# Side-chain swaps in a nanobody designed against a TerD family protein

The target was a TerD family protein from Actinomycetes: MSTINMTKGSAPARMTKSSSIRVRCWWDSRTDYDLYALVVYTDGRVETVATFPAEGVPAQLATADGAVKHLGDVGRQTVGIAEEIIEIALDDAIRAVIPVAYSAQSNGTGSFFEYRVSMELDNGLGDRVVITAENANNNSRIYTCVPGMLENTPDGVNVHALEHYSKPRSENRPLVSLARRGLMKKAEVVTIDMDAGPRNAYK

The starting nanobody, numbered sequentially along its chain, was: QVQLQESGGGLVQAGGSLRLSCAASGNTFSDLIVGWYRQAPGKEREFVAGIYLSVAIYADSVKGRFTISRDNAKNTVYLQMNSLKPEDTAVYYCAARRSGSPTEYWGQGTQVTVSS

Predicted complex (target, then binder):
């Protein structure tokens, strides 16, 4: 029933599961960002929902079952704010959804901080979580940010504020996986290695 | 179907202040992305400031002088204009669209005149 503004390192926010959780990314429309998602399944598979390809990964506007889908660009130039939206219908097979904000290349004209790149998660039931890059690295050579992660649990959705950034000049996507951690490797944890994934095949 | 009404324009001396209001009718306000534009005679319309939720964006020419804000209880967006200059003279327009929709709504504009 409220909007939560998260900071990096705070405890996860809880959201009620719904058939339509929307991830909105928005920014100053003087430049272009792309929103895509990495979908981690409970069996360890990963699918990518993105409007553009990476090496060995074709563009795909939705997961095979349609549970996570990119809604495309919607109006930007008239009001100075551009946005992209991914819609998520969580089911028990999905362990986590990791939205990614990416600037294909900005020739060094701006940064996540300068363009005020922001992300909202909205379950359509009154729960909203906002993650803004208020303390983002002001480096125009950083092309990728993972603002947060949606983690599917039996009791609801945990939203983690991460604000992980790629290395400067890296065109590589994050690599995500389920890894076994903890005592005797019995806990499964979603891991994100910001620069270890395939290189974006932008152009 | 959103209707936008601007108010608060007028004549002001250079260095002075004005506050513009943009009232939205007929809908919940929280889903609106709202912006201000201005158009001086003989010039193209230019972006001034925009707001979505709590995040504000400003044109370089007004950063530090103008502040955009919103009051959800009144379905109103404000543009506080300080340290006004003659080059700020223009018709100021409020514009909005809903997040997730390309449909744009525009007000009729309010005149701001800054005398030297």
């Amino acid at each position: 029933m409220s909007t939560i503004n998260m900071t990096k390192g705070s405890a996860p926010a809880r959201m009620t599961k719904s058939s339509s959780i929307r991830v909105r990314c928005w920014w100053d429309s003087r430049t272009d960002y792309d929103l895509y998602a990495l979908v981690v399944y409970t069996d360890g598979r990963v699918e990518t929902v993105a409007t553009f390809p990476a090496e060995g990964v074709p563009a795909q506007l939705a997961t095979a079952d349609g549970a996570v889908k990119h809604l495309g660009d919607v109006g930007r130039q008239t009001v100075g704010i551009a946005e992209e939206i991914i819609e998520i219908a969580l089911d028990d097979a999905i362990r986590a959804v990791i939205p990614v904000a990416y600037s294909a290349q900005s020739n060094g004209t701006g940064s996540f901080f300068e363009y005020r790149v922001s992300m909202e998660l909205d379950n359509g039931l009154g729960d909203r979580v906002v993650i803004t890059a208020e303390n983002a690295n002001n480096n125009s050579r950083i092309y990728t940010c993972v603002p947060g992660m949606l983690e599917n649990t039996p009791d609801g959705v945990n939203v983690h504020a991460l604000e992980h950034y790629s290395k400067p000049r890296s065109e590589n996507r994050p690599l995500v996986s389920l890894a076994r951690r903890g005592l005797m490797k019995k806990a499964e944890v979603v891991t994100i290695d910001m620069d270890a994934g395939p290189r974006n095949a932008y152009k | 179907q959103v209707q936008l009404q601007e108010s608060g324009g007028g004549l002001v001396q250079a260095g002075g202040s004005l506050r513009l209001s943009c009232a939205a009718s007929g809908n919940t306000f929280s889903d609106l992305i709202v912006g201000w534009y201005r158009q001086a005679p003989g010039k193209e319309r230019e972006f001034v400031a925009g707001i979505y939720l709590s995040v504000a964006i400003y044109a370089d020419s007004v950063k530090g002088r103008f502040t955009i804000s919103r009051d959800n209880a009144k379905n109103t967006v404000y543009l506080q204009m300080n340290s006004l200059k003659p080059e700020d003279t223009a018709v100021y327009y409020c514009a909005a669209r809903r997040s997730g929709s390309p449909t744009e709504y525009w007000g009729q504009g309010t005149q701001v005149t800054v005398s030297s």

Every structure and outcome here was computed, and none was confirmed by experiment.

## 1. G35E and G50E

Here was the takeaway for G35E with G50E: predicted binding deteriorated sharply. The binder's G35, in CDR1, had grazed target V79, while G50, in CDR2, had grazed V79 and I81. With the glutamates, no reliable pose emerged. We can infer that charged side chains may have fitted poorly against that greasy patch. The starting design remained the incumbent, our best so far.

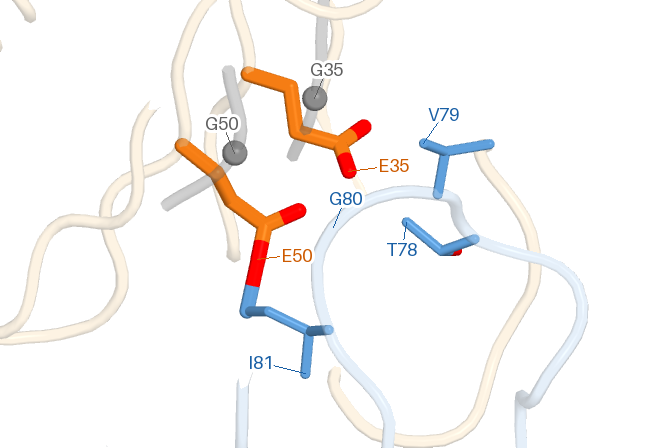
G35E and G50E near target V79 and I81, with old side chains gray, new ones orange and target residues blue. Throughout, dashed lines are the polar contacts of just the one model drawn; the discussion ignores those that don't recur across predictions.

## 2. G35P, L53W and A96R

Carrying G35P, L53W and A96R, the binder was expected to attach far less firmly than the incumbent. Its G35 and CDR3 residue A96 had brushed target V79, and L53, in CDR2, had rested against target W26 and E120. The new complex could not be placed with confidence. Proline could have distorted the backbone, or either large side chain could have caused crowding, so all were dropped.

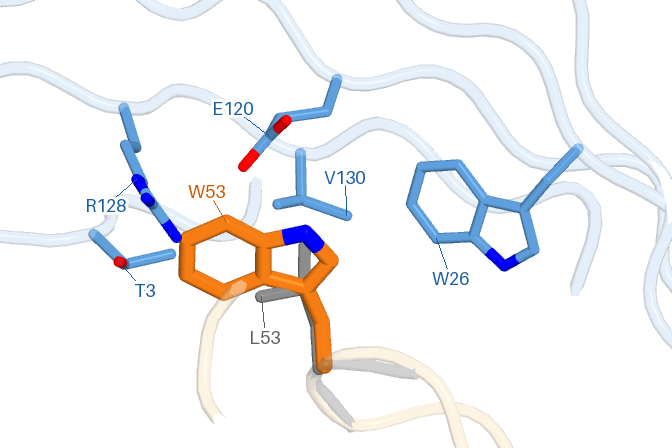
L53W near target W26 and E120, with the variant laid onto the earlier pose.

## 3. G35M, Y52F and G100I

For G35M, Y52F and G100I, computed affinity fell far below the incumbent's, with no trustworthy pose. The binder's Y52, in CDR2, had leaned on target W26, and the backbone of G100, in CDR3, had hydrogen-bonded to target E83. Notice that glutamate, proline and methionine at binder position 35 had now all accompanied steep losses. Perhaps there was little room beside target V79, though other swaps always came along.

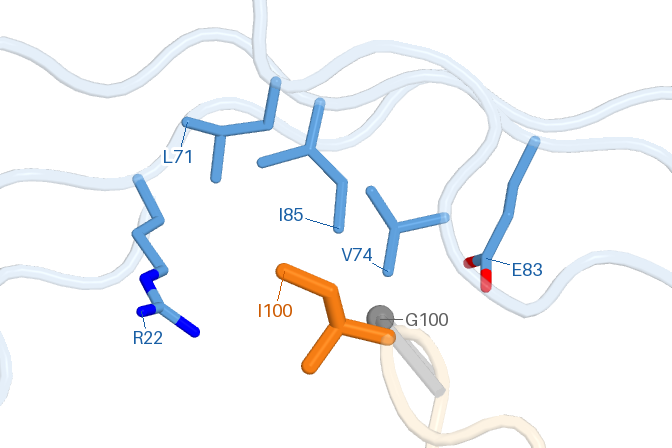
G100I near target V74, E83 and I85.

## 4. T28S, S54D and P102D

With T28S, S54D and P102D, the modelled association was about on par with the incumbent's. Binder position 28, in CDR1, made no lasting contact either way, and position 54, in CDR2, lost its faint touch on target N5. In CDR3, D102 hydrogen-bonded to the backbone of target G75, which proline had only skimmed. Meanwhile, binder I33 let go of target V79, and framework Y37 let go of T78. Gains and losses may have cancelled, and the incumbent stayed.

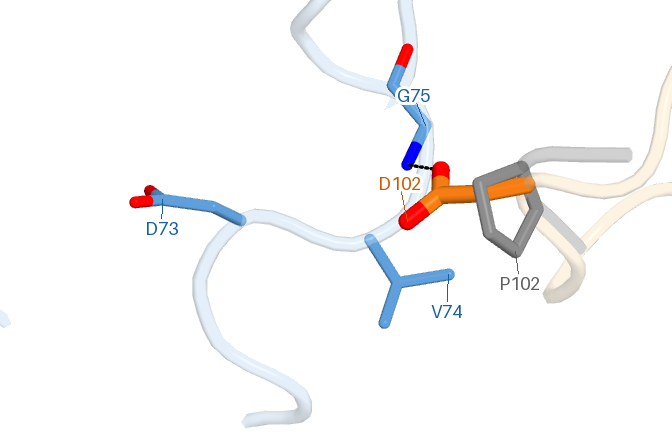
P102D beside target D73, V74 and G75.

## 5. I57T and R98Q

Together, I57T and R98Q were a predicted loss for binding. The binder's I57, in CDR2, had nestled against target D28, I81 and R116, but the smaller, polar threonine kept only D28. Position 98, in CDR3, hardly reached target E83 before or after. Binder Y52 picked up target I81, while Y37 lost its packing on T78 and its hydrogen bond to the G80 backbone. Thinner nonpolar contact plausibly contributed, and neither swap was kept.

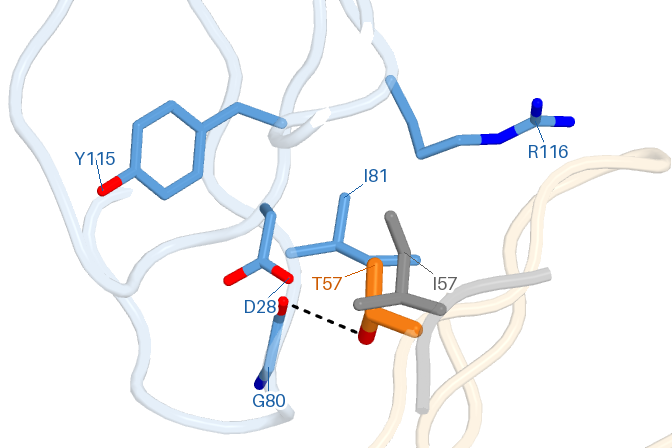
I57T near target D28, I81 and R116.

## 6. S54P, A95S and R97Y

The takeaway for S54P, A95S and R97Y was that predicted binding deteriorated badly. No convincing pose remained. The binder's S54 and A95 had only grazed target N5 and V79, respectively. But R97, in CDR3, had formed a salt bridge with target E83 and hydrogen bonds to the backbone of G75 and I81. Tyrosine cannot supply that charge, making it my main suspect among these discarded swaps.

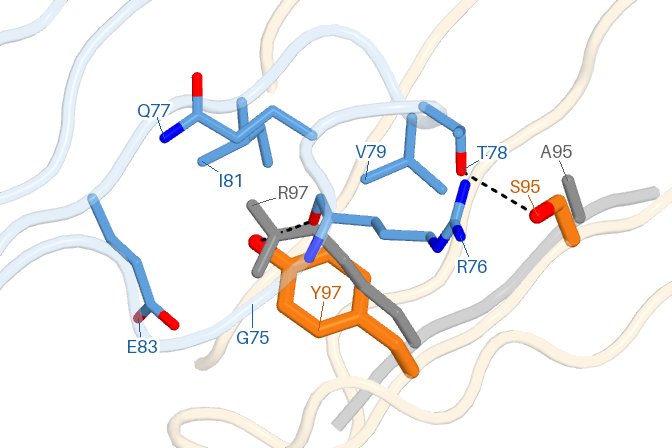
R97Y and A95S near target G75, V79, I81 and E83.

## 7. S99T and E104Y

Carrying S99T and E104Y, both in CDR3, the binder was predicted to attach more firmly. S99 had hydrogen-bonded to target R24 and E83. Threonine, with its extra methyl group, kept the R24 bond and also packed against that arginine. Y104 lay against target T78 without the glutamate's hydrogen bond.

Elsewhere, binder S30, Y52 and R97 gained hydrogen bonds to target R128, E120 and T78, respectively, while I33 left V79 and Y37 left T78. A closer fit on the target's strands may have helped. Both swaps went into the new incumbent.

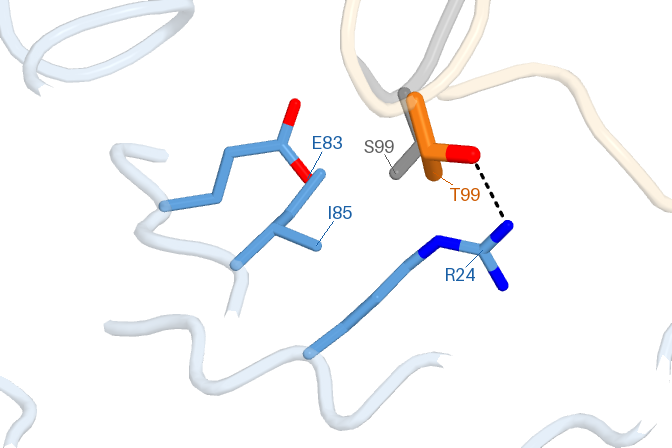
S99T beside target R24, E83 and I85.

## 8. D31L, G50D and R98K

With D31L, G50D and R98K, predicted affinity declined steeply from the incumbent, and the pose became uncertain. Leucine removed the charge with which binder D31, in CDR1, had paired with target R128. Lysine preserved the charge at position 98, on the fringe of target E83. G50D again put an acid near target I81, a possible mismatch echoing G50E. None was retained.

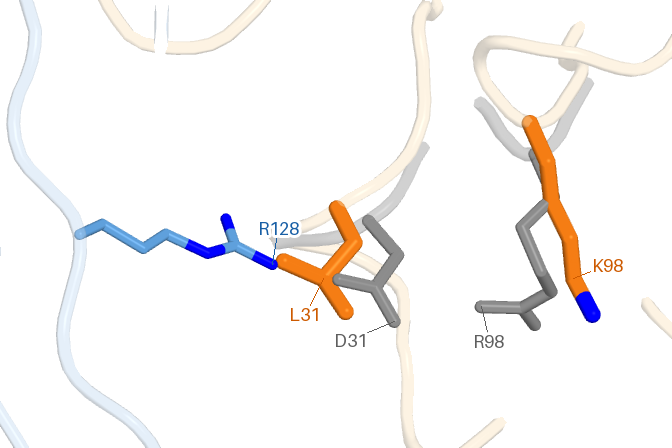
D31L and R98K with target R128, the variant laid onto the earlier pose.

## 9. D31Y and Y52F

For the binder carrying D31Y and Y52F, the computed association was favored over the incumbent's. Y31 gave up the salt bridge to target R128, but spread against R24, D122 and R128 and hydrogen-bonded to D122. Aromatic rings often sit well against arginine, which may explain the gain. F52, lacking a hydroxyl, lost target E120 and packed against R24 and W26. Binder S30 added a hydrogen bond to target R128, while R97 lost its bond to T78. This pair was carried forward.

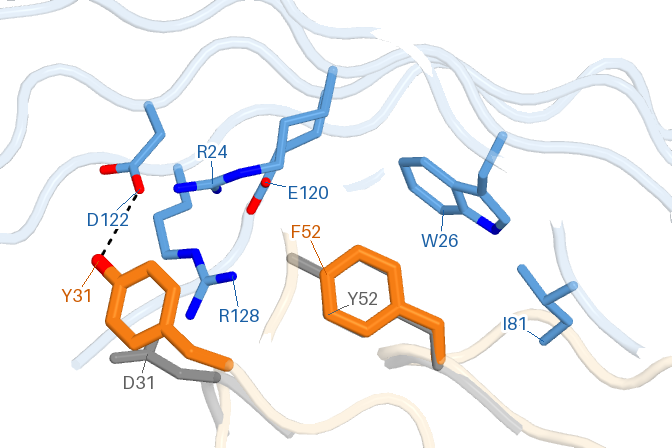
D31Y and Y52F among target R24, W26, E120, D122 and R128.

## 10. Y31D and R97T

Y31D with R97T was a large loss for modelled binding, leaving no dependable pose. The binder gave up its ring against target R24, D122 and R128, along with its salt bridge to E83. Since D31 had supported a pose in earlier designs, losing R97 seemed the likelier cause of the collapse. The incumbent stood.

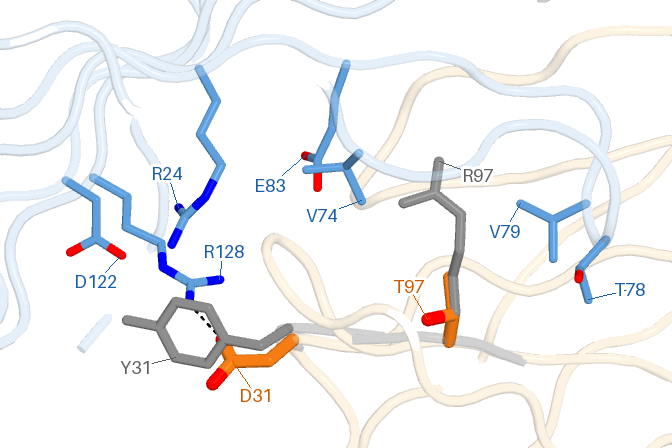
R97T and Y31D with target R24, E83, D122 and R128.

## 11. F52L, R97S and S101N

For F52L, R97S and S101N, the message was that predicted binding deteriorated severely. The binder lost the ring that had met target R24 and W26, and once more the arginine paired with E83. S101, in CDR3, had scarcely touched target E83. No credible pose was found, as with every replacement of R97, and these swaps were set aside.

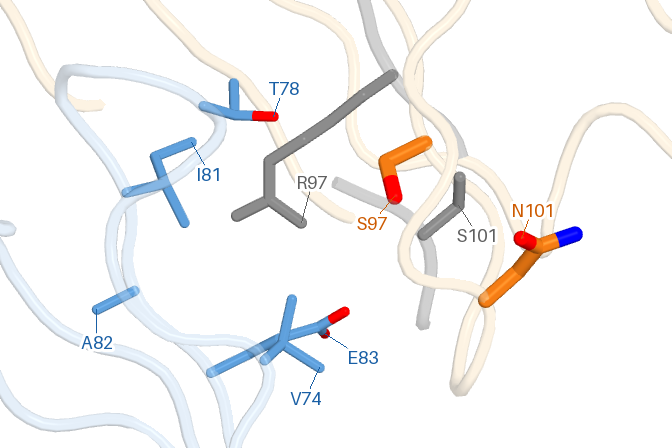
R97S and S101N near target T78, I81 and E83.

## 12. F52L and T99K

Carrying F52L and T99K, the binder was expected to hold on far less firmly, and its placement was unresolved. This time binder R97 was intact. But T99 had by now been hydrogen-bonding to both target R24 and E83, and a long, positive lysine might have crowded or repelled R24. Losing the aromatic ring against target W26 could equally have mattered. We stayed with the incumbent.

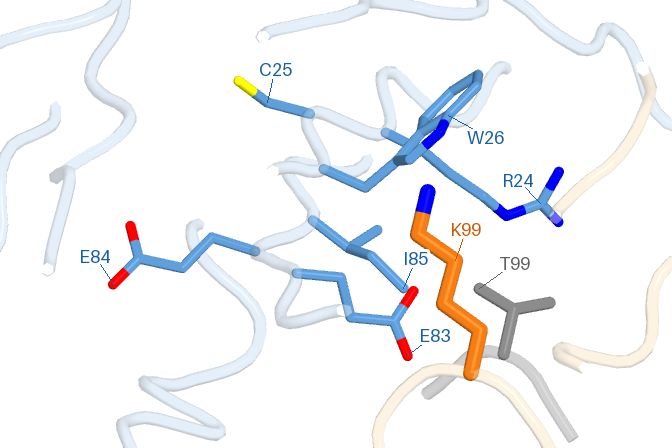
T99K near target R24 and E83, with the variant laid onto the earlier pose.

## 13. Y31E and L53H

With Y31E and L53H, computed affinity declined from the incumbent. Binder E31 restored a salt bridge to target R128 but lost tyrosine's contacts with R24 and D122. H53 kept leucine's packing on target W26 and E120, reached V130 and hydrogen-bonded to E120. Binder R97 also regained its bond to target T78. So new polar contacts were not enough, perhaps because the ring at 31 was worth more. Neither swap survived.

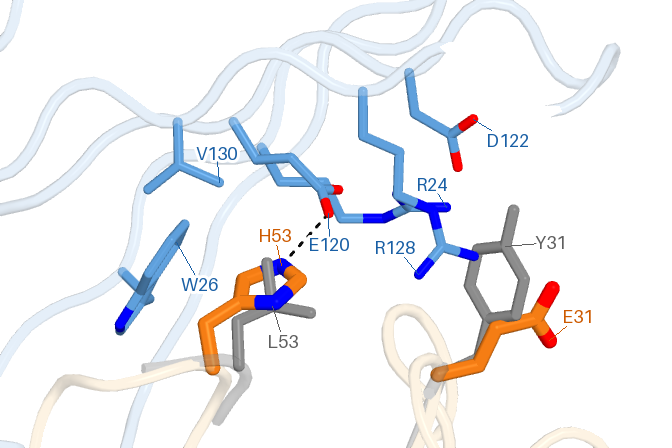
L53H and Y31E near target W26, E120, R128 and V130.

## 14. Y31F and P102L

With Y31F and P102L, the modelled association was strongly disfavored relative to the incumbent's, and no firm pose appeared. Phenylalanine removed the binder hydroxyl suited to bonding with target D122. Leucine replaced a proline that had just brushed target T78, possibly reshaping CDR3. Earlier designs had held a pose without either that bond or that proline, so the contacts left this result unexplained. Both swaps were dropped.

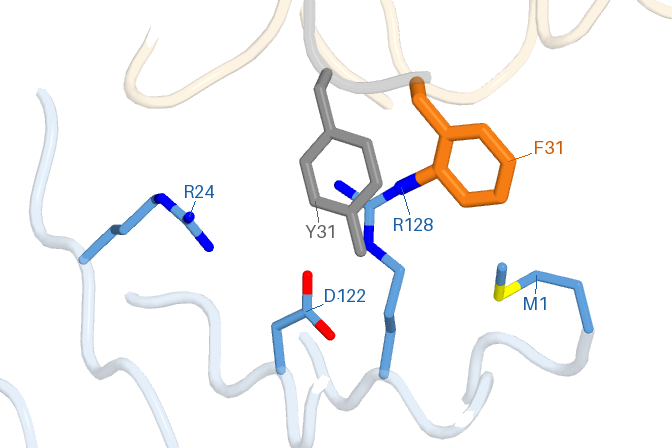
Y31F near target R24, D122 and R128.

## 15. T28N, F52Y and I57V

Together, T28N, F52Y and I57V were a predicted gain for binding. Binder position 28 still had no stable partner. Y52 kept its packing on target R24 and W26 and added hydrogen bonds to R24, E120 and R128. V57, smaller than isoleucine but still nonpolar, held target D28 and I81 and traded R116 for G80. Binder Y104 gained hydrogen bonds to the backbone of target Q77 and T78, and packed against Q77. The restored hydroxyl is an appealing explanation, though it was never tested alone. All these swaps were kept.

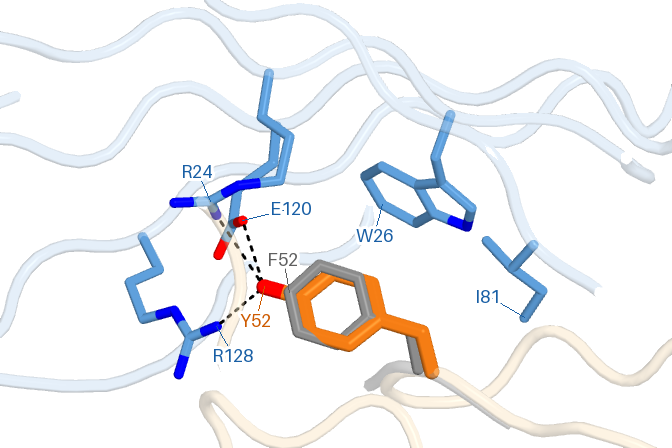
F52Y among target R24, W26, E120 and R128.

## What this target wants from a binder

That last design was the best overall, with a confidently modelled interface and predicted binding far better than the start's. It carried T28N, D31Y, I57V, S99T and E104Y: QVQLQESGGGLVQAGGSLRLSCAASGNNFSYLIVGWYRQAPGKEREFVAGIYLSVAVYADSVKGRFTISRDNAKNTVYLQMNSLKPEDTAVYYCAARRTGSPTYYWGQGTQVTVSS

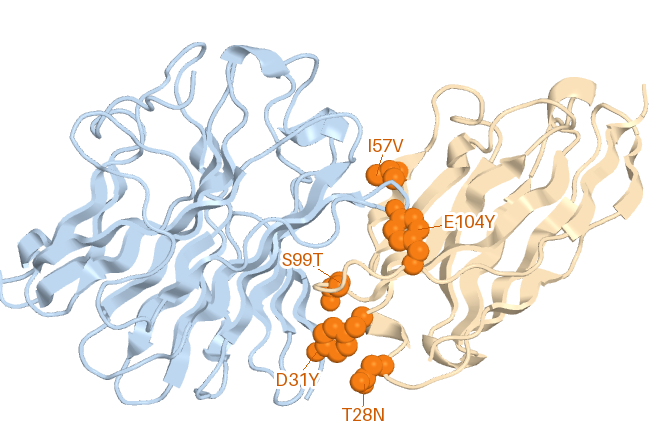
The final complex, with the target pale blue, the binder pale orange and side chains that differ from the start as orange spheres.

On the target's charged strands, the predictions favored binder tyrosines that could both pack and hydrogen-bond: Y31 against D122 and R128, and Y52 against R24, W26 and E120. In CDR3, they favored arginine at 97 for target E83, a small hydroxyl-bearing threonine at 99 for R24, and tyrosine at 104 along the Q77 to V79 loop.

Around these, the best design kept nonpolar binder residues 53 and 55 on target W26, 33 and 57 on I81, and framework rings Y37 and F47 on V79. Binder S30 bonded to target R128, the G100 backbone to E83, and D60 paired with R30.

The predictions argued against replacing binder R97 or G35, putting acids at 50, or using leucine at 52. Because swaps always came in groups, these remain inferred preferences.